# Redesigning a minibinder against CcmA

The target is CcmA from Rhodobacterales, an integral membrane protein involved in cell shape determination.

Target sequence: MSIFAKQNEAKKPKTLEVIDDDPSGKPSRPPLPGETPAPERDRRQKSVIQSDLVITGNLTTTGILEFCGQITGDLSADTLFVTEDGRINGKVSTKHITVSGTLTGNLVAEDATFKSKSATKADIQCERVSVEAGAMIDGHMTCRPKRSTQD

Starting binder: MSKAEQFKAFLDSFKKAFPGFDFNLSGYVSDDDLEVDFNSIEFNDDDDLEIELYISQSEGYMEMIVTVGDKEYTFKMRKAQ

Co-folded model of the target and the binder:
């Protein structure tokens, strides 16, 4: 008998548990017992990473993320708010980002806003950018505004 | 939004963000050394627009390269005294 039998006892091949098959089981929201994560809600899920969290690795969400902690690694979200306490070192890929904290590395976004207290040392690729007075930006930025093909 | 409107919004935001930098200087069209200003840039919605920036706030220097189709406009900005 294999010593990995412990990984089998929770598994029921006939009755599949509602284990969220999306990877969005974030610590910011407790799981809902027996509820599927595919609701027909128009509001997007908002996750909050508190300032006491330190992450090494990758963080991926399809929704809105308010990031107040520290991460080394890749971060992907639809909409990202890096708060004043937030510190990111790595590659960030979003549609919309607002940076009030610290970002180092690489940023790819459609819409990027750099607030007055932010510090960004990165290679940035975006379609639109807005910068508040007081924002620190050092590095290389390429902005390619909207490429929508309009028929 | 048109390419011209997108660039104007970008430029307005950038001027406000870096008020210590002098944006009243001339730029150059690549290959011609012809002095131009931001208002001389010709935009066509069929052309790709690319804005490239090299920013060093510690040195008080920025370089902006605006590419519209096959034309490249280079603007160098420094902190105002």
């Amino acid at each position: 008998m294999s010593i990995f039998a412990k990984q089998n006892e929770a598994k029921k091949p006939k009755t599949l548990e509602v284990i969220d098959d999306d990877p969005s089981g974030k610590p910011s929201r407790p799981p809902l017992p027996g509820e599927t994560p595919a609701p027909e809600r128009d509001r997007r899920q908002k996750s909050v990473i508190q300032s006491d969290l330190v992450i090494t690795g990758n963080l991926t969400t399809t929704g809105i993320l308010e990031f107040c902690g520290q991460i080394t690694g890749d971060l992907s979200a639809d909409t990202l708010f890096v708060t004043e306490d937030g510190r990111i070192n790595g590659k960030v890929s979003t549609k919309h980002i607002t940076v009030s904290g610290t970002l180092t590395g690489n940023l790819v976004a459609e819409d990027a806003t750099f607030k007055s207290k932010s510090a960004t040392k990165a290679d940035i690729q975006c379609e639109r950018v807005s910068v508040e007075a007081g924002a620190m930006i050092d590095g290389h930025m390429t902005c390619r505004p909207k490429r929508s093909t309009q028929d | 939004m048109s390419k011209a409107e997108q660039f104007k919004a970008f430029l307005d935001s950038f001027k406000k963000a870096f008020p210590g930098f002098d944006f009243n200087l001339s730029g150059y069209v690549s290959d011609d050394d012809l002095e131009v200003d931001f208002n001389s840039i010709e935009f066509n919605d069929d052309d790709d627009l690319e804005i490239e920036l090299y920013i060093s706030q510690s040195e008080g220097y920025m370089e902006m390269i605006v590419t519209v189709g096959d034309k490249e406009y280079t603007f160098k900005m420094r902190k105002a005294q």

Every structure and binding effect here is computed, not measured.

## Ser13Ile

With Ser13Ile in place, the target is predicted to be engaged far worse than by the starting binder, our first baseline. Ser13, in the binder's first helix, hydrogen-bonds to the backbone of target Val131. Isoleucine's side chain cannot do that, which may be why this variant has no reliable pose.

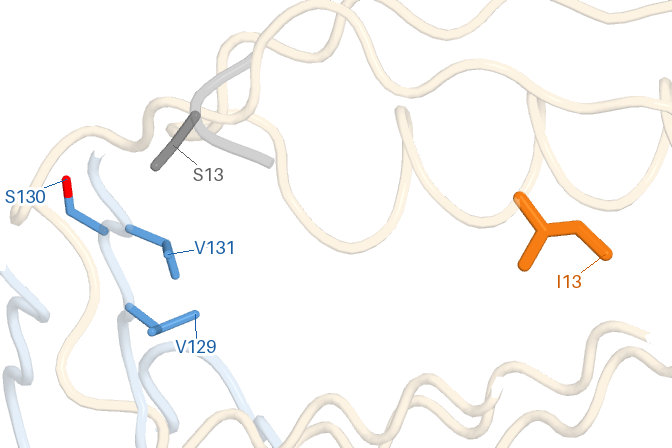
Ser13Ile laid onto the earlier pose near target Val129, Ser130 and Val131, with the old side chain gray, the new one orange and target residues blue. Here and below, any dashes link polar atoms that lie close in one sampled model; the discussion ignores those that don't recur across predictions.

## Ile55Leu

After Ile55Leu, the binder is predicted to hold on about as tightly as the baseline. On binder strand 3, either residue rests against target Ile137 and pairs its backbone with Gly139, so these hydrophobic isomers seem interchangeable. We keep isoleucine.

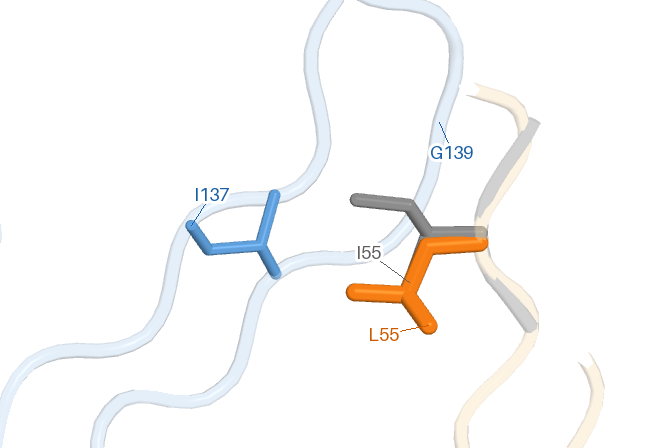
Ile55Leu beside target Ile137 and Gly139.

## Phe23Trp, Leu49Phe and Leu53Val

The variant carrying Phe23Trp, Leu49Phe and Leu53Val is expected to associate more readily, and becomes the baseline. Loop position 23 has no lasting target contact either way. On strand 3, Phe49 takes over leucine's contact with target Pro145, while Val53 keeps the backbone bond to target Met141 but gives up the packing. Binder Phe10 gains target Cys143, and Glu52 loses target His140. Aromatic rings stack well on proline, but we cannot credit any single change.

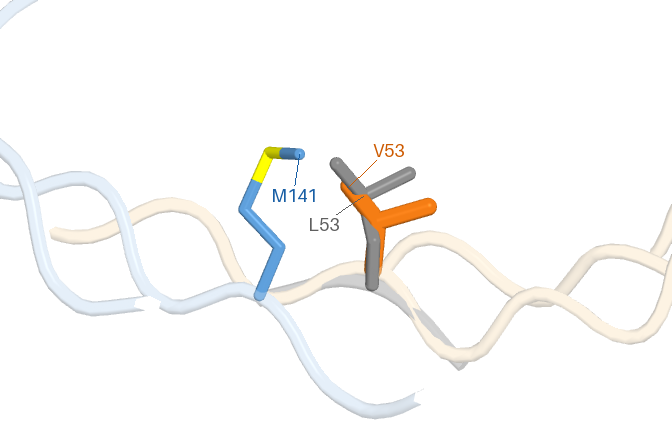
Leu53Val beside target Met141.

## Ser2Tyr, Gln6Tyr and Glu35Pro

With Ser2Tyr, Gln6Tyr and Glu35Pro in place, predicted engagement is far worse, and no dependable pose emerges. Of the original residues, only Gln6 even grazes the target, at Pro145 and Lys146. Tyrosine might crowd that spot, or proline might disrupt binder strand 2.

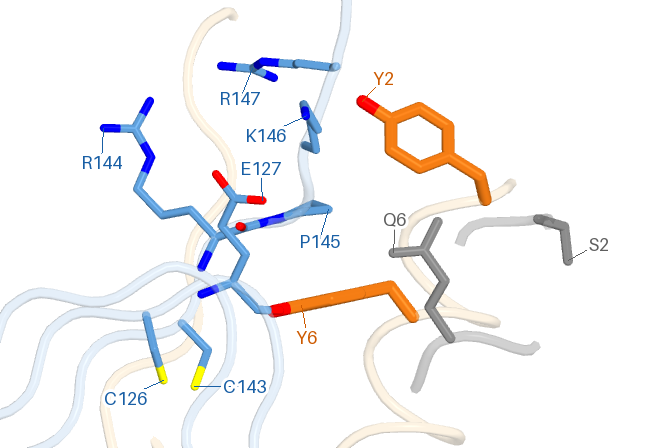
Gln6Tyr and Ser2Tyr with target Pro145, Lys146 and nearby residues.

## Ser13Asn, Glu72Lys and Met77Phe

After Ser13Asn, Glu72Lys and Met77Phe, the modelled binder holds on far more tightly, and all three enter the baseline. Asn13 keeps the hydrogen bond to the target's Val131 backbone and adds packing against Ser130. Positions 72 and 77, on strand 5, make no persistent target contact before or after. The longer polar side chain at 13 is a tempting explanation, but this variant doesn't isolate it.

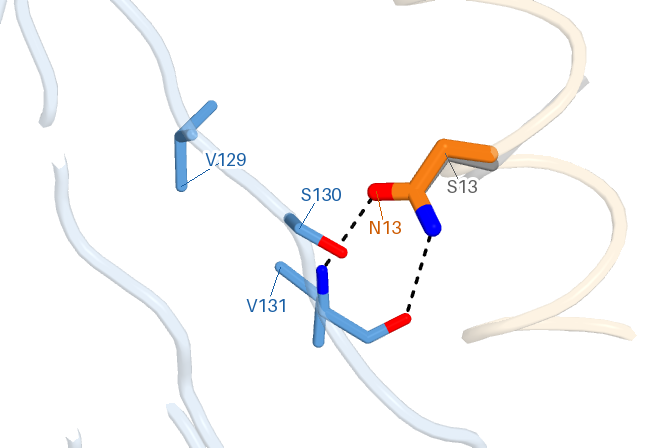
Ser13Asn beside target Val129, Ser130 and Val131.

## Asn13Glu

The Asn13Glu variant is predicted to associate far less readily than our new baseline. Glutamate touches and hydrogen-bonds to target Ser130, but loses the bond to the Val131 backbone. A carboxylate, unlike an amide, cannot donate a hydrogen bond, and this one reaches farther; either difference could matter.

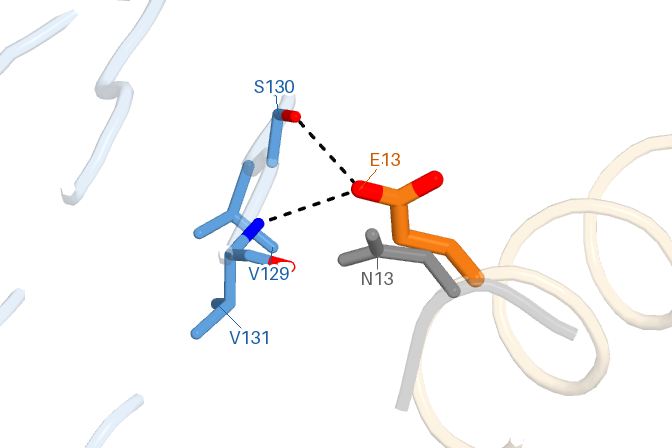
Asn13Glu beside target Val129, Ser130 and Val131.

## Phe14Tyr, Glu50Leu and Ile51Asn

With Phe14Tyr, Glu50Leu and Ile51Asn, the target is engaged far worse in the prediction. On the helix, Tyr14 preserves phenylalanine's contacts with target Val131 and Met141. The visible damage is along strand 3: Leu50 cannot form glutamate's salt bridge to target Arg144, and position 51 loses its backbone pairing with target Cys143. Packing on target Pro145 and Ile137 also goes, suggesting that the whole strand sits less well.

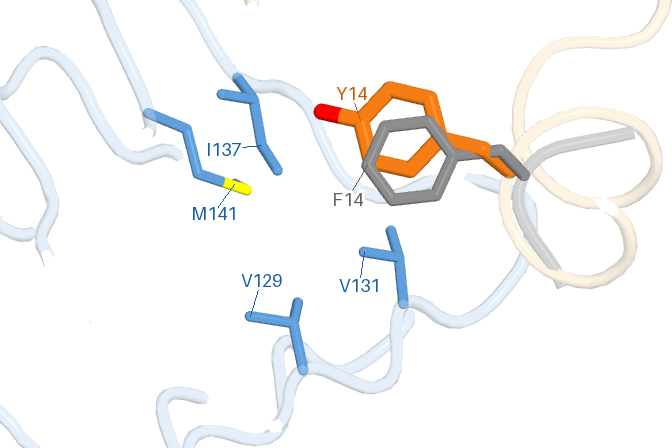
Phe14Tyr among target Val129, Val131, Ile137 and Met141.

## Val53Leu, Ile55Phe and Lys72Glu

After Val53Leu, Ile55Phe and Lys72Glu, the binder is expected to hold on more loosely. Leu53 regains packing against target Met141, Phe55 keeps isoleucine's partners, and position 72 still has no stable target contact. Binder Glu52 recovers target His140, while Phe10 loses target Cys143. With gains as well as losses, the contacts don't readily explain the decline.

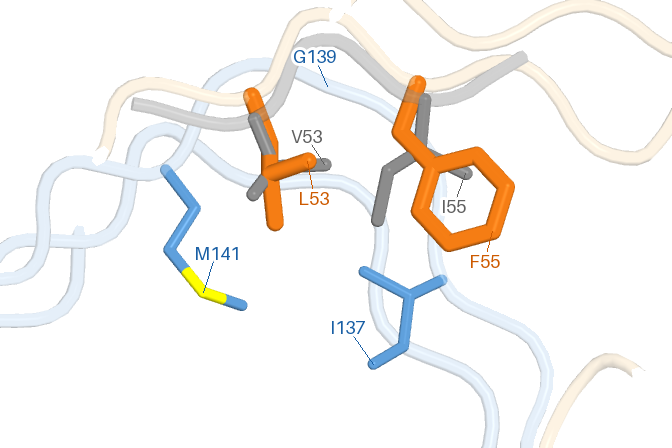
Ile55Phe and Val53Leu beside target Ile137, Gly139 and Met141.

## Phe14Ile, Ala17Thr and Asp46Glu

The variant with Phe14Ile, Ala17Thr and Asp46Glu is computed to associate far less readily, and cannot be placed with confidence. In the baseline, helix residues Phe14 and Ala17 both cover target Val131, while loop residue Asp46 has no regular partner. Two beta-branched replacements could strain the helix and spoil that hydrophobic fit.

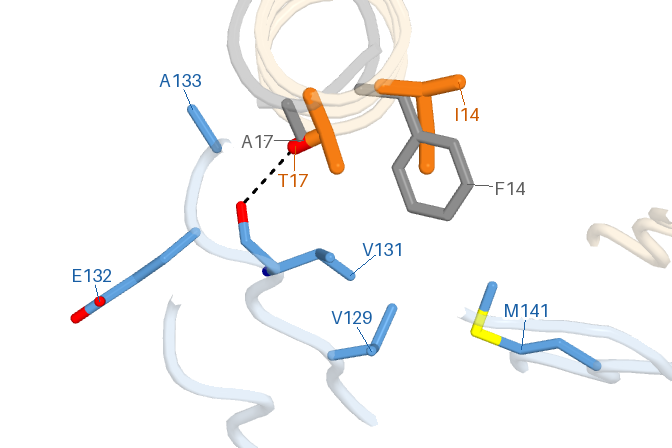
Ala17Thr and Phe14Ile near target Val129, Val131, Ala133 and Met141.

## Lys16Ser, Ile55Phe and Ser56Asn

With Lys16Ser, Ile55Phe and Ser56Asn in place, the target is predicted to be engaged about as well as by the baseline, which we retain. Positions 16 and 56 only brush the target before and after. Phe55 reaches beyond target Ile137 to Asp138 and Met141, so there seems to be room for a ring, without an evident reward.

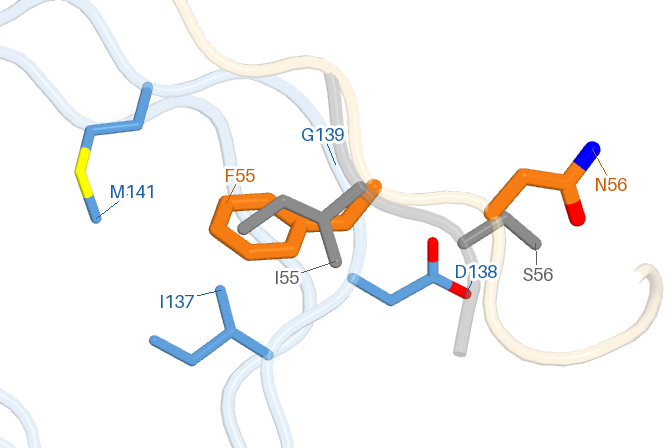
Ile55Phe and Ser56Asn beside target Ile137, Asp138, Gly139 and Met141.

## Asn13Glu, Ala17Lys and Ile55Phe

After Asn13Glu, Ala17Lys and Ile55Phe, the predicted hold is far looser, and there is no trustworthy pose to inspect. We have seen Asn13Glu do heavy damage alone, so it could suffice here. Putting a long, charged lysine where alanine meets target Val131 may add to the trouble.

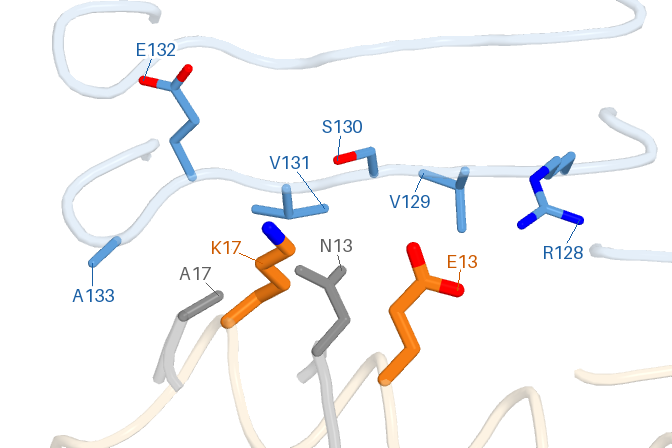
Ala17Lys and Asn13Glu along target Arg128 through Ala133.

## Asn13Met, Asp48Lys and Ile51Asn

The Asn13Met, Asp48Lys and Ile51Asn variant is expected to associate far less readily. Methionine spreads across target Val129, Ser130 and Val131, but forfeits asparagine's hydrogen bond. Reversing the charge at loop position 48 removes a salt bridge to target Arg147. Asn51 keeps the backbone pairing with target Cys143 this time, so the lost polar contacts are plausible causes.

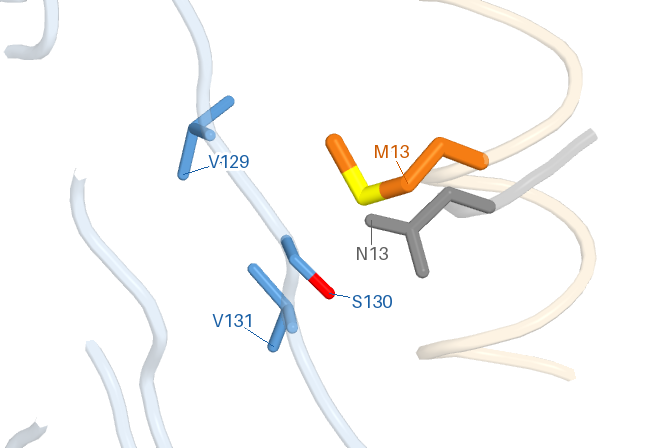
Asn13Met beside target Val129, Ser130 and Val131.

## Asp48Leu, Phe49Asp and Ser56Pro

With Asp48Leu, Phe49Asp and Ser56Pro, modelled engagement is far worse. Leu48 gives up the salt bridge to target Arg147, although binder Asp45 picks one up. Asp49 only skims target Pro145, where the ring sat before, and a charge probably suits that nonpolar surface poorly. Position 56 remains marginal to the interface, but proline may distort its neighbor Gln57, which loses its bond to target Ala135.

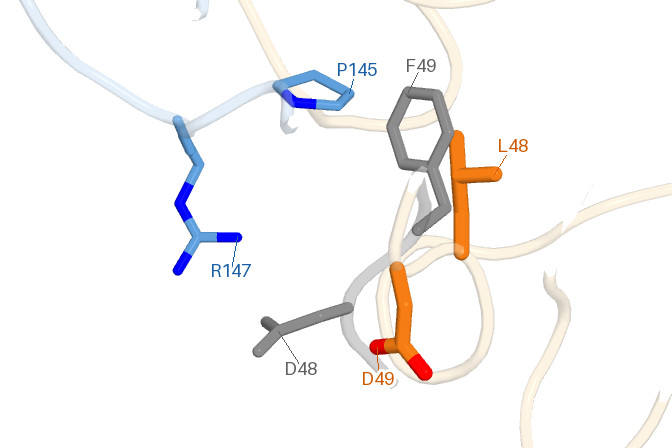
Phe49Asp and Asp48Leu beside target Pro145 and Arg147.

## Asp45Arg, Phe49Gln and Glu52Ser

After Asp45Arg, Phe49Gln and Glu52Ser, the binder is predicted to hold on far more loosely, with no convincing pose. In the baseline, the Asp45 backbone bonds to target Arg147, so arginine here could bring repulsion. Gln49 removes the ring from target Pro145, while Glu52 has only faint contacts to lose. We cannot separate these effects.

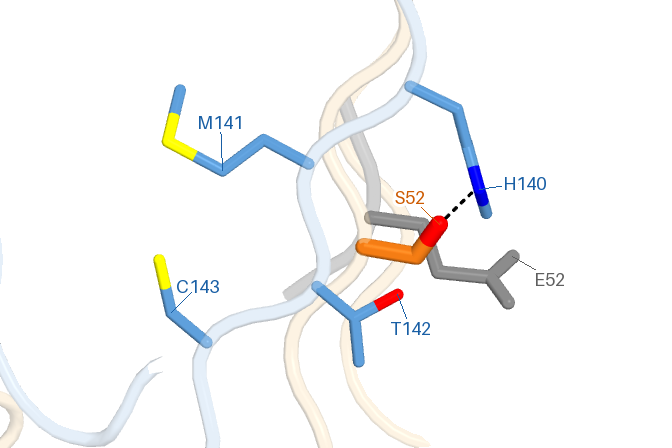
Glu52Ser beside target His140 through Cys143.

## Asn13Tyr

The Asn13Tyr variant is computed to associate far less readily. Tyrosine loses both the packing on target Ser130 and the bond to the Val131 backbone, and binder Phe14 comes off that valine too. The ring seems too bulky to let the helix settle.

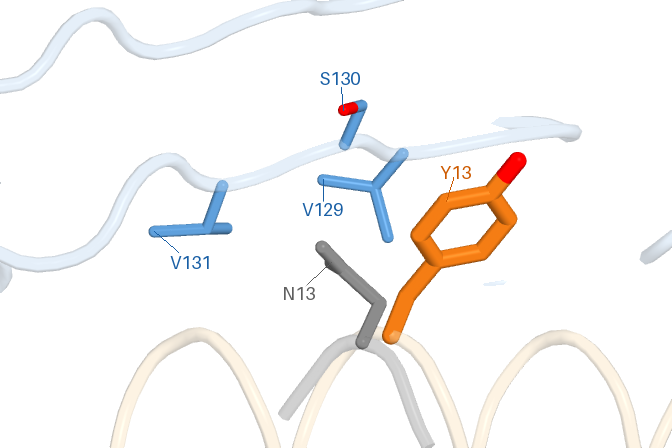
Asn13Tyr beside target Val129, Ser130 and Val131.

## Asn13Asp, Val53Leu and Ser58Pro

With Asn13Asp, Val53Leu and Ser58Pro in place, predicted engagement is far worse. Aspartate matches asparagine in size but lacks its donor group, which may explain the missing bond to target Val131. Leu53 gains packing on target Met141 as binder Phe14 loses it. Loop position 58 stays peripheral, but neighboring Gln57 loses its backbone bond to target Asp138. Any of these could contribute.

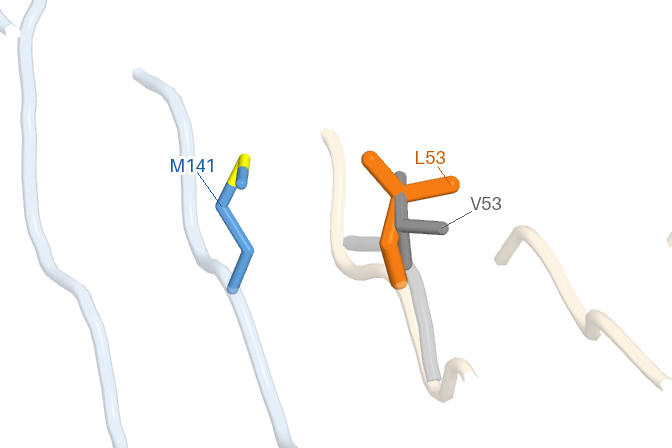
Val53Leu beside target Met141.

## Asn13Ser

After Asn13Ser, the binder is expected to hold on more loosely. Restored on its own, serine makes only glancing contact with target Ser130 and Val131, where asparagine packs and hydrogen-bonds. This suggests that Asn13 supplies at least part of the earlier three-change gain.

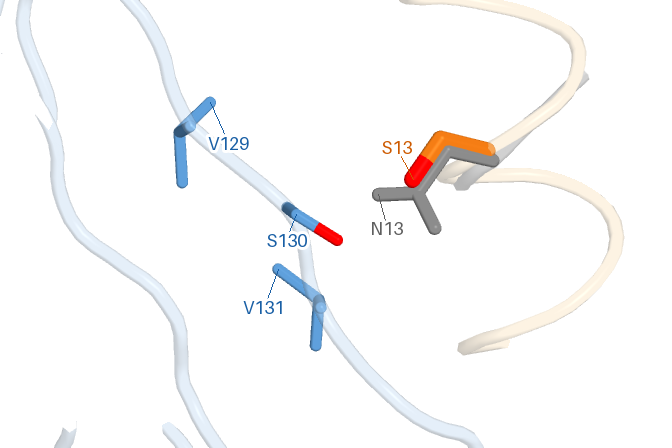
Asn13Ser beside target Val129, Ser130 and Val131.

## Gln6Ile

The Gln6Ile variant is predicted to associate more readily than the baseline, and we keep it. On the first helix, glutamine hardly reaches target Pro145 and Lys146, whereas isoleucine settles against Pro145. Binder Phe14 also gains target Val129. A hydrophobic side chain probably complements the proline ring better than a polar amide does.

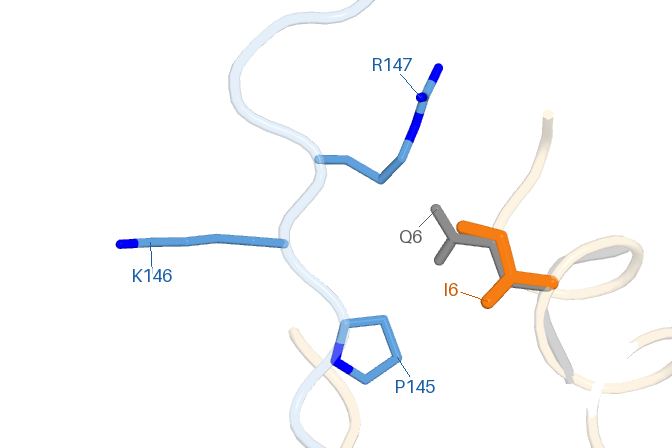
Gln6Ile beside target Pro145, Lys146 and Arg147.

## What CcmA wants from a binder

The best design combines Gln6Ile, Ser13Asn, Phe23Trp, Leu49Phe, Leu53Val, Glu72Lys and Met77Phe. It is predicted to bind far better than the start, with a confidently modelled interface.

Final binder: MSKAEIFKAFLDNFKKAFPGFDWNLSGYVSDDDLEVDFNSIEFNDDDDFEIEVYISQSEGYMEMIVTVGDKKYTFKFRKAQ

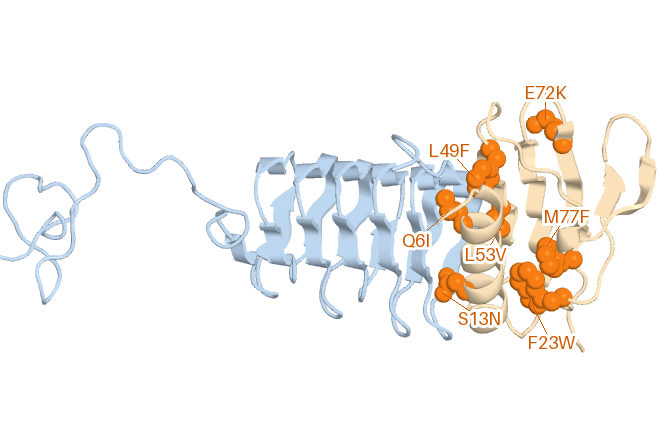
The whole final complex, with the target pale blue, the binder pale orange and side chains that differ from the start as orange spheres.

The predictions favor a strand paired with the target's own, joining the backbones of binder Ile51, Val53 and Ile55 to target Cys143, Met141 and Gly139. Position 55 accepts several hydrophobic side chains. Polar contacts flank this pairing: binder Glu50 with target Arg144, Glu52 and Tyr54 with target His140, and Gln57 and Ser58 with target Asp138.

They also favor hydrophobic cover, from binder Phe10, Phe14, Ala17 and Phe18 over the target's Val129 and Val131 patch, and from Ile6 and Phe49 on target Pro145. At binder position 13, the preference is for asparagine, a compact, neutral amide that reaches the target's Val131 backbone. Trp23, Lys72 and Phe77 come along without individual evidence of benefit.

The clearest things to avoid are glutamate and bulky side chains at position 13. With less certainty, because the changes come in groups, the predictions also disfavor polar residues at 49 and 51, larger residues at 17, losing the acids near target Arg144 and Arg147, and prolines in or beside the binder's strands.